A mostly helical site on NAD(P)H-hydrate dehydratase from Paenibacillus poses a problem of mixed chemistry. Aliphatic and aromatic side chains lie beside polar and charged ones, and a binder must compensate for any water it strips from the polar groups. Here an 86-residue minibinder is varied against this target. Every structure and outcome reflects a computed view of the interface, not a laboratory measurement.

Target sequence: IEDLRAAAEVAKGHKVSGKVTAIVVPGSGRVKLQAEREGLAAGKTALAIGPGMGRFAGDAAWLRAIWTGAPCPLVVDADALNMIADAGGLGAWPQRDGAAILTPHPGEMARLTGLTAREVQRDRIGLARRYAVQHGVTLVLKGARTVTATPAGDVYVNPSGNPGMATGGAGDALAGLIAGLLAQDFDAGLAAALGVYLHGLAGDRAAASRPSPGSMIAGDIINCL

Starting binder sequence: SIEDDVKDLVKKIRKKVDGFDAADVEAGMMAESDEGIETIIELIQATAKTVTEQFPDGSPDEIIELAARTFEVLVSELEEEYEEEQ

All substitutions are in the binder. Each mutant is made from and compared with the parent, meaning the best design so far.

## Mutant 1: Phe20 to Gln

The substitution evaluated is Phe20 to Gln, and the resulting binder is predicted to be about as tight as the parent. The starting design has no reliable placement on the target, and in the mutant this loop residue makes no consistent contact. Phe20 stays.

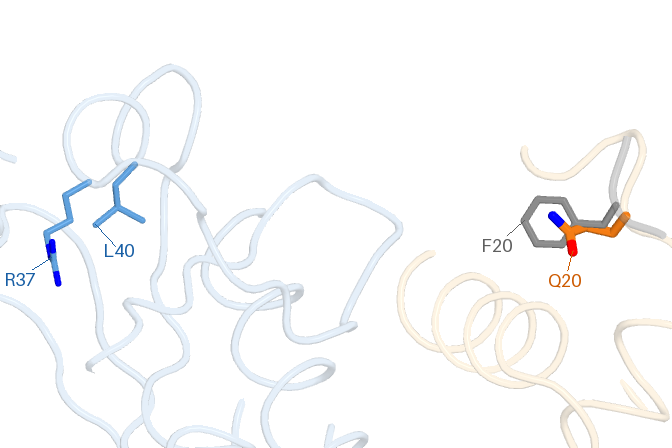
Phe20 to Gln, with the old side chain in gray, the new one in orange, and target Arg37 and Leu40 in blue. Here and below, any dashes link polar atoms that lie close in one sampled model; the text follows the consensus of the predictions, so the two can differ.

## Mutant 2: Ile44 to Met, Ala68 to Phe

Against the parent, the mutant combining Ile44 to Met in helix 3 with Ala68 to Phe in helix 4 loses on predicted affinity. Neither design docks convincingly, so contacts cannot explain the loss. Both substitutions are dropped.

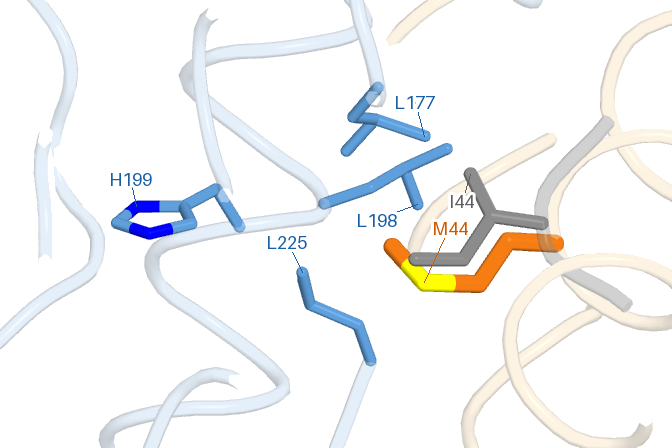
Ile44 to Met, with target Leu177, Leu198, His199 and Leu225.

## Mutant 3: Ile63 to Met

Within helix 4, the Ile63 to Met substitution decreases predicted affinity. The binding mode remains uncertain and offers no structural explanation. The starting design is still the parent.

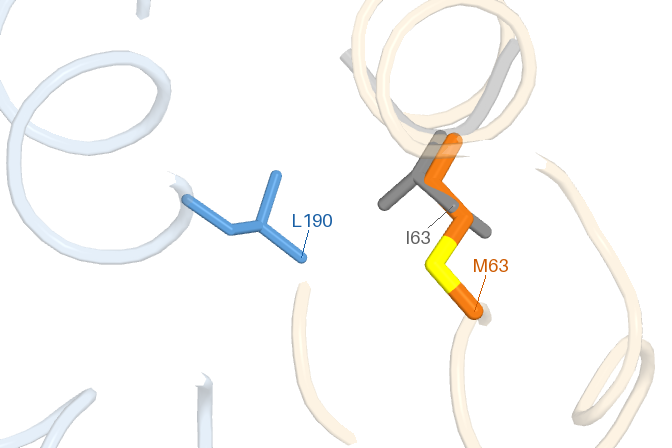
Ile63 to Met, with target Leu190.

## Mutant 4: Gln45 to Ile

If Gln45 to Ile is tested, it is expected to come out far ahead of the parent. The binder now takes a defined position, with Ile45 in helix 3 resting against target Leu177, Gly180, Leu181 and Gln184. A branched hydrocarbon probably suits the hollow that glycine leaves beside the leucines, whereas a glutamine amide is costly to bury. This mutant becomes the parent.

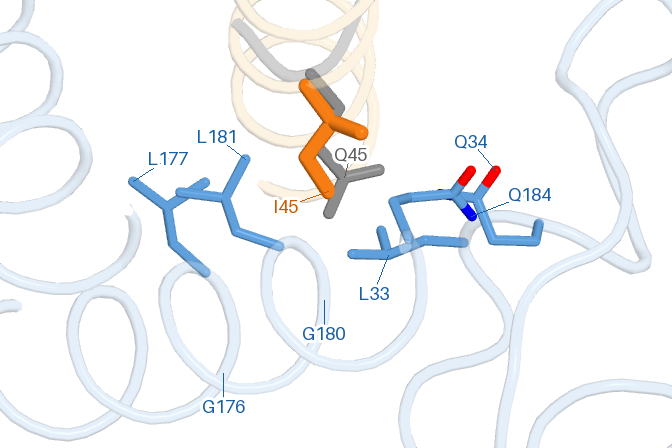
Gln45 to Ile, with target residues including Leu177, Gly180, Leu181 and Gln184.

## Mutant 5: Ala48 to Ser

When Ala48 to Ser is put into helix 3, predicted affinity falls sharply. Ala48 lies against target Phe186 and Leu194. The mutant docks differently, with Ser48 meeting target Tyr156 and hydrogen bonding to the backbone of target Val157. The hydroxyl may be poorly accommodated in the original nonpolar setting, and Ala48 is retained.

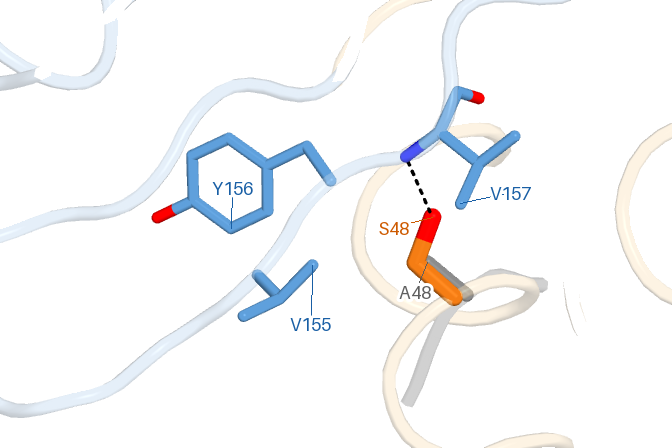
Ala48 to Ser, with the old binder laid onto the new pose beside target Val155, Tyr156 and Val157.

## Mutant 6: Lys49 to Glu

Lys49 to Glu in helix 3 yields a binder predicted to be far looser than the parent. Lys49 hydrogen bonds to target Gln184, whereas Glu49 only grazes target Gln184 and Phe186 as the binder shifts. The shorter, oppositely charged side chain probably cannot reproduce lysine's interaction. Lys49 stays.

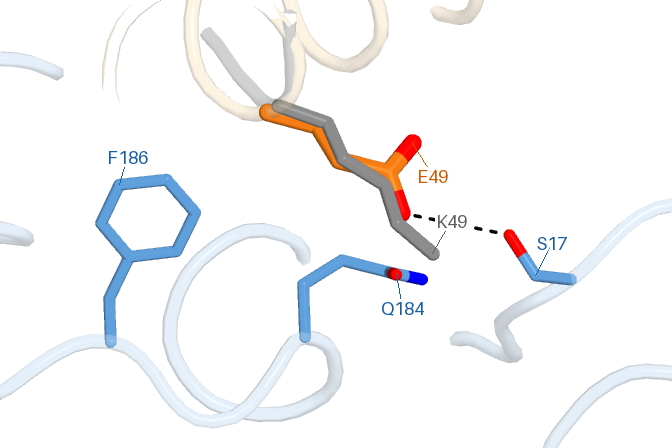
Lys49 to Glu, with the old binder laid onto the new pose beside target Ser17, Gln184 and Phe186.

## Mutant 7: Ile45 to Pro, Pro60 to Met

Against the parent, the mutant carrying Ile45 to Pro and Pro60 to Met loses heavily on predicted affinity. In the parent, Ile45 covers the patch around target Gly180, and Pro60 in helix 4 meets target Tyr156. The mutant cannot be placed reliably and is discarded. Proline lacks a backbone NH and may disrupt helix 3, although the two substitutions are not separated.

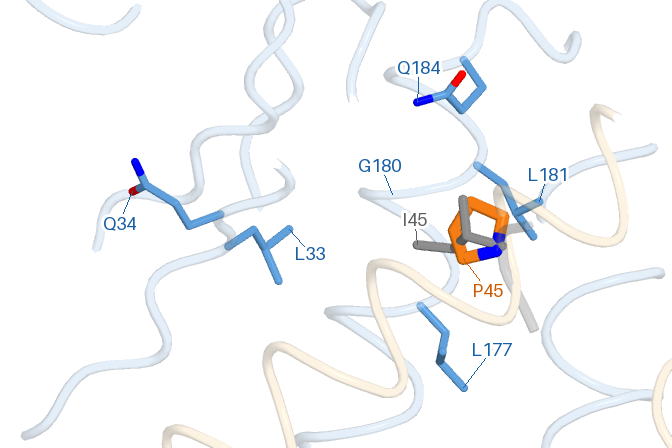
Ile45 to Pro, with target residues including Leu177, Gly180, Leu181 and Gln184.

## Mutant 8: Ile64 to Leu, Ala68 to Gly

Within helix 4, Ile64 to Leu and Ala68 to Gly together increase predicted affinity. Leu64 keeps isoleucine's contacts with target Tyr156, Ala193, Leu194 and Tyr197 but leaves Leu190. Ala68 rests on target Tyr197, while Gly68 only brushes target Tyr197, Leu198 and Leu201.

Elsewhere, binder Lys49 gains a hydrogen bond to the backbone of target Gln184, and binder Ile63 reaches target Leu194. Binder Ile41 and Ala48 lose contact with target Leu33 and Leu194, respectively. Altered branching and a missing methyl may let the helix settle better, but neither substitution can be credited alone. Both are carried forward.

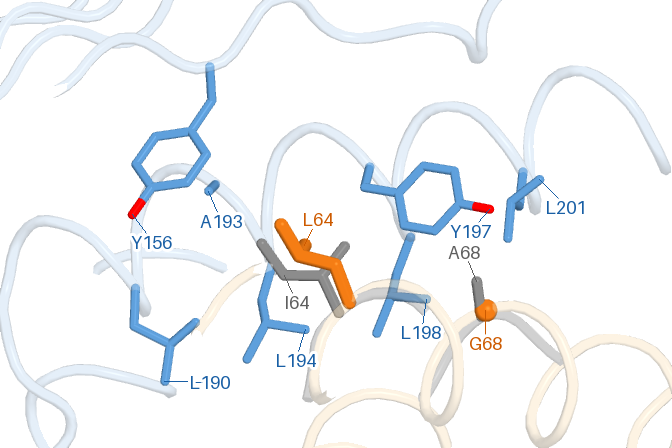
Ile64 to Leu and Ala68 to Gly, with target residues including Tyr156, Leu194, Tyr197 and Leu201.

## Mutant 9: Val75 to Leu

If Val75 to Leu is tested, it is predicted to finish ahead of the parent. Both side chains lie against target Arg205 from helix 4, and the hydrogen bond of binder Lys49 moves from the backbone of target Gln184 to its side chain. Leucine may cover the arginine's aliphatic stem better, and it also favors helices more than valine does. This mutant becomes the parent.

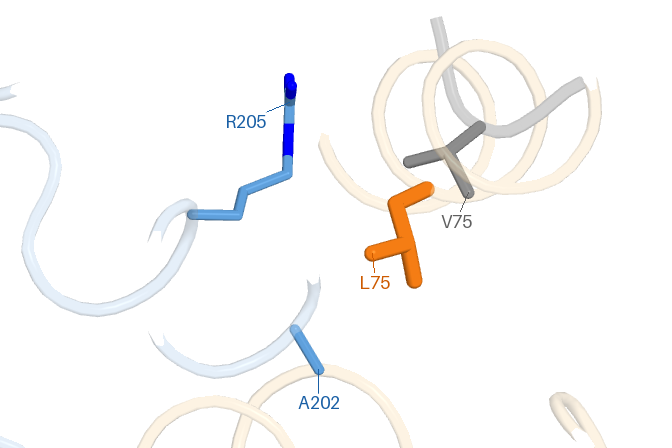
Val75 to Leu, with target Ala202 and Arg205.

## Mutant 10: Ala48 to Ser

When Ala48 to Ser is put into the updated parent, computed affinity falls steeply. Ala48 contacts target Phe186, while the serine mutant has no dependable docking arrangement. The same result in two backgrounds suggests that a hydroxyl is unfavorable beside this aromatic ring. Ala48 stays.

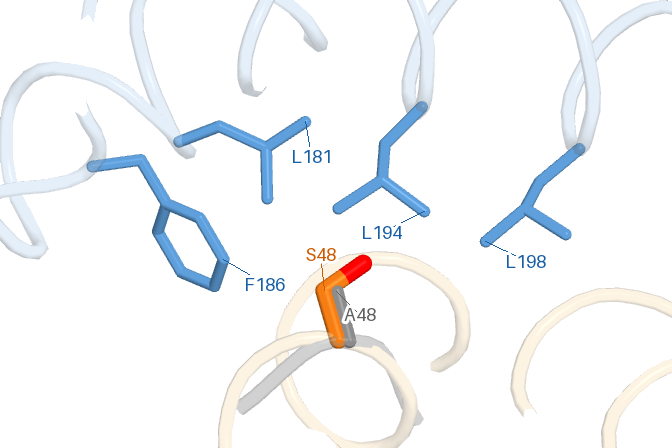
Ala48 to Ser, with the mutant laid onto the earlier design's pose beside target Leu181, Phe186, Leu194 and Leu198.

## Mutant 11: Ile63 to Lys, Glu79 to Leu

Ile63 to Lys and Glu79 to Leu, both in helix 4, give a binder modelled as about as tight as the parent. Ile63 sits against target Leu194, whereas Lys63 only skims target Leu190 and Leu194. Leu79 replaces a salt bridge to target Arg205 with packing, and a shift brings binder Met29 onto target Ala206. Gains and losses may cancel, and neither substitution is kept.

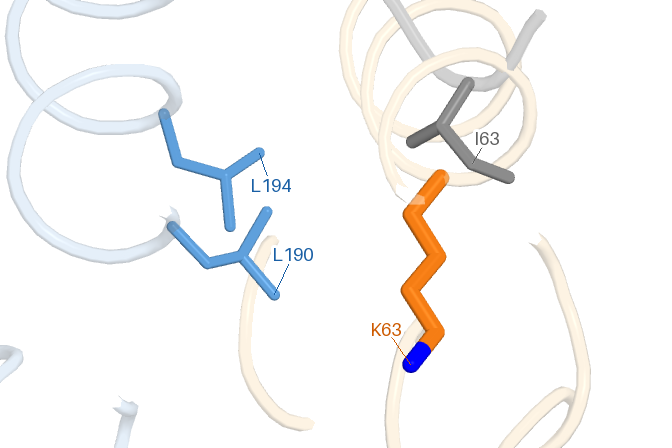
Ile63 to Lys, with target Leu190 and Leu194.

## Mutant 12: Glu38 to Ala

Against the parent, the Glu38 to Ala mutant roughly ties on predicted affinity. Glu38 in helix 3 has no persistent partner, and Ala38 scarcely reaches target Gln34, suggesting a peripheral position. The binder shifts and its Glu42 forms a salt bridge with target Arg37, without evident benefit. The parent is unchanged.

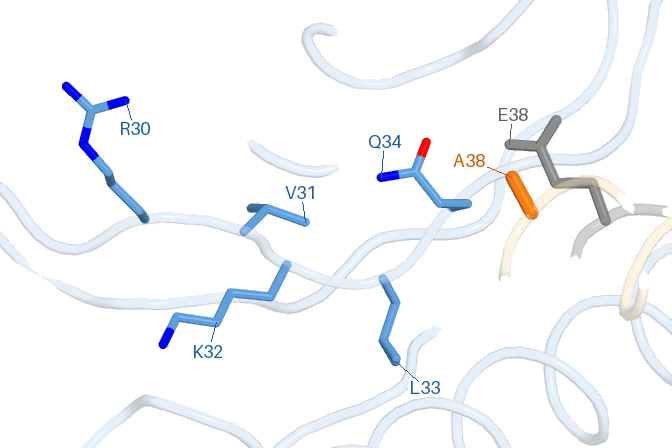
Glu38 to Ala, with target Arg30 through Gln34.

## Mutant 13: Glu42 to Asp

Within helix 3, Glu42 to Asp leaves predicted affinity essentially unaltered. Glu42 makes no lasting contact, while Asp42, in a shifted complex, meets target Arg37 and Leu40 and forms a salt bridge with the arginine. The cost of desolvating the charges may offset their attraction. Glu42 is retained.

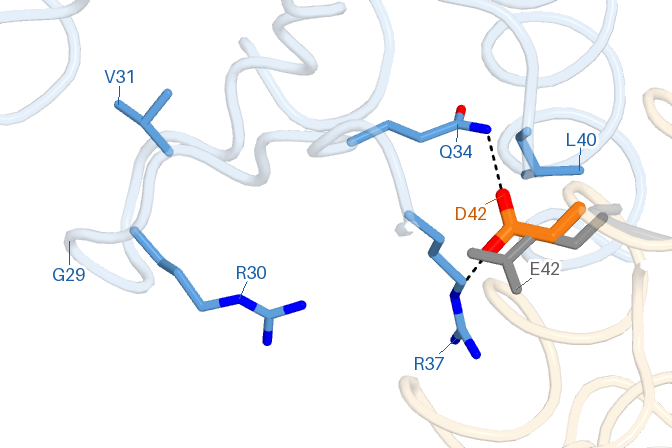
Glu42 to Asp, with target residues including Gln34, Arg37 and Leu40.

## Mutant 14: Ile41 to Thr, Leu64 to Asn

If Ile41 to Thr and Leu64 to Asn are tested together, they are expected to come out far behind the parent. Thr41 in helix 3 preserves the contact with target Leu177. Asn64, however, trades leucine's packing against target Tyr156, Ala193, Leu194 and Tyr197 for glancing contact with Leu190, Leu194 and Tyr197. The binder shifts, and its Ala48 gains target Leu194 as its Ile63 loses it. An amide on this hydrophobic patch is the likelier cause, though it is not isolated. Both substitutions are rejected.

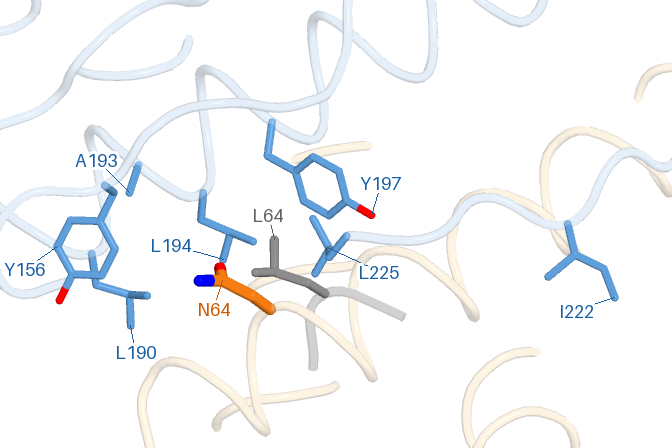
Leu64 to Asn, with target residues including Tyr156, Leu190, Ala193, Leu194 and Tyr197.

## Mutant 15: Asp61 to Ser

When Asp61 to Ser is put into helix 4, predicted affinity holds about level. Asp61 has no stable contact and Ser61 only brushes target Ile221, so the position probably contributes little. Asp61 stays.

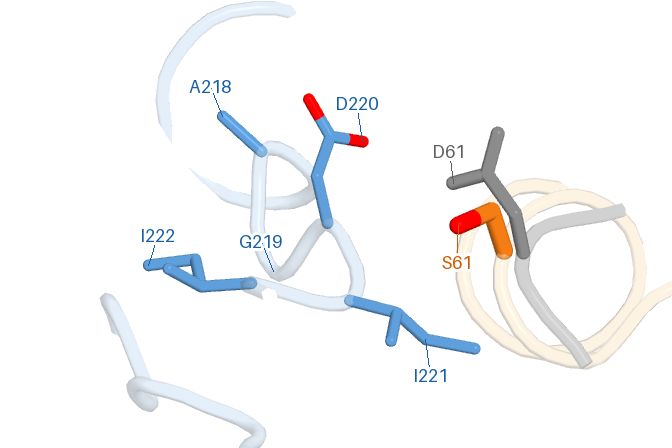
Asp61 to Ser, with target Ala218 through Ile222.

## Mutant 16: Ile41 to Phe

The substitution evaluated is Ile41 to Phe, and the result is predicted to bind about as tightly as the parent. Phe41 keeps the contact with target Leu177 and adds target Ala173, while a shift allows a salt bridge between binder Glu42 and target Arg37. The site appears to accommodate the ring without rewarding it. Ile41 is retained.

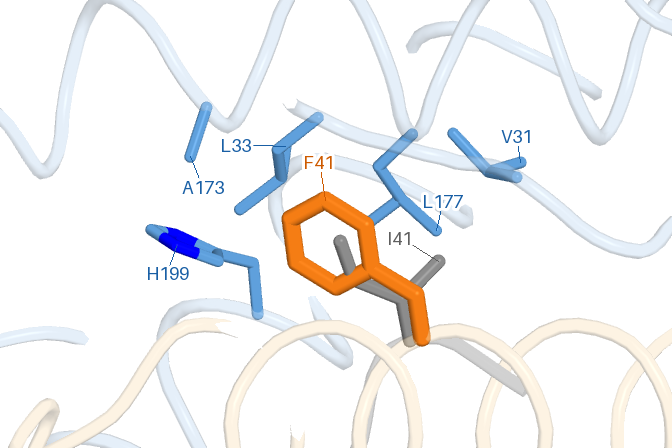
Ile41 to Phe, with target residues including Ala173, Leu177 and His199.

## Mutant 17: Thr52 to Ile, Phe71 to Tyr

Against the parent, the mutant with Thr52 to Ile and Phe71 to Tyr loses by a wide margin on predicted affinity. The binder shifts, yet residue 52 in helix 3 still meets target Phe186, and residue 71 in helix 4 still meets target Leu198, Leu201 and Ala202. These contacts do not explain the loss. Burial of the tyrosine hydroxyl is one possibility and crowding by isoleucine another. Neither substitution is kept.

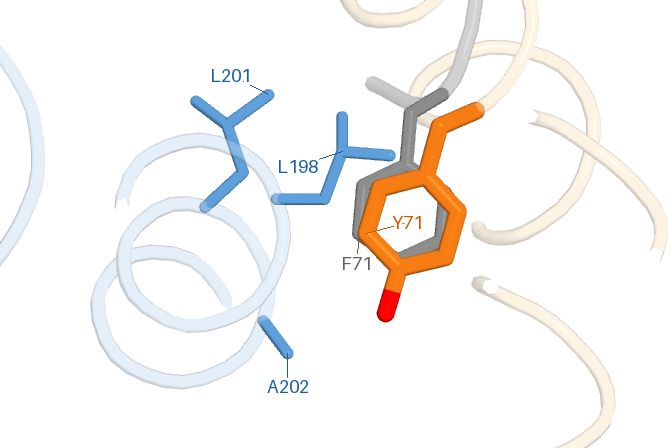
Phe71 to Tyr, with target Leu198, Leu201 and Ala202.

## Mutant 18: Met29 to Glu

Within helix 2, Met29 to Glu does not appreciably alter predicted affinity. Both side chains lie against target Arg205, and glutamate forms no salt bridge despite its complementary charge. The binder shifts and its Lys49 loses the hydrogen bond to target Gln184, suggesting that this bond is not essential in itself. Met29 stays.

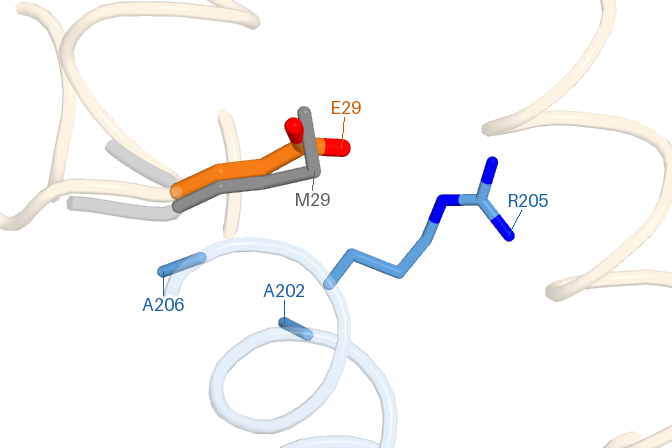
Met29 to Glu, with target Ala202, Arg205 and Ala206.

## The final design and the target's preferences

The best design is mutant 9, which carries Gln45 to Ile, Ile64 to Leu, Ala68 to Gly and Val75 to Leu. Its interface is modelled with confidence, and its predicted binding is far better than that of the starting design.

Final binder sequence: SIEDDVKDLVKKIRKKVDGFDAADVEAGMMAESDEGIETIIELIIATAKTVTEQFPDGSPDEILELAGRTFEVLLSELEEEYEEEQ

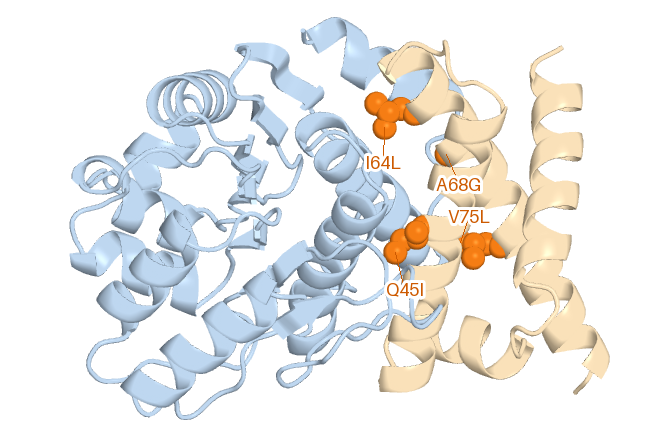
The final complex, with the target in pale blue, the binder in pale orange and side chains that differ from the start as orange spheres.

The predictions favor a largely nonpolar face across binder helices 3 and 4. On helix 3, they favor a branched hydrophobe at position 45, against target Leu177, Gly180 and Leu181, and alanine at 48, against target Phe186. Binder Ile41, Ile44 and Thr52 extend this surface, and lysine is preferred to glutamate at 49, beside target Gln184.

On helix 4, they favor leucine at 64, against target Tyr156, Ala193, Leu194 and Tyr197, in combination with glycine at 68. Binder Phe71 covers target Leu198, Leu201 and Ala202. Leucine is preferred to valine at 75, against target Arg205, which also forms a salt bridge with binder Glu79.

Added salt bridges to target Arg37 and extra bulk at binder position 41 bring no clear predicted gain. The predictions argue against serine at 48 and glutamate at 49, and against the pairs Pro45 with Met60, Thr41 with Asn64, and Ile52 with Tyr71. Met63 and the pair Met44 with Phe68 are also disfavored, though only the starting background is examined. Overall, the computed preference is for well-fitted hydrophobic side chains at the center of the interface, with polar groups kept to its rim.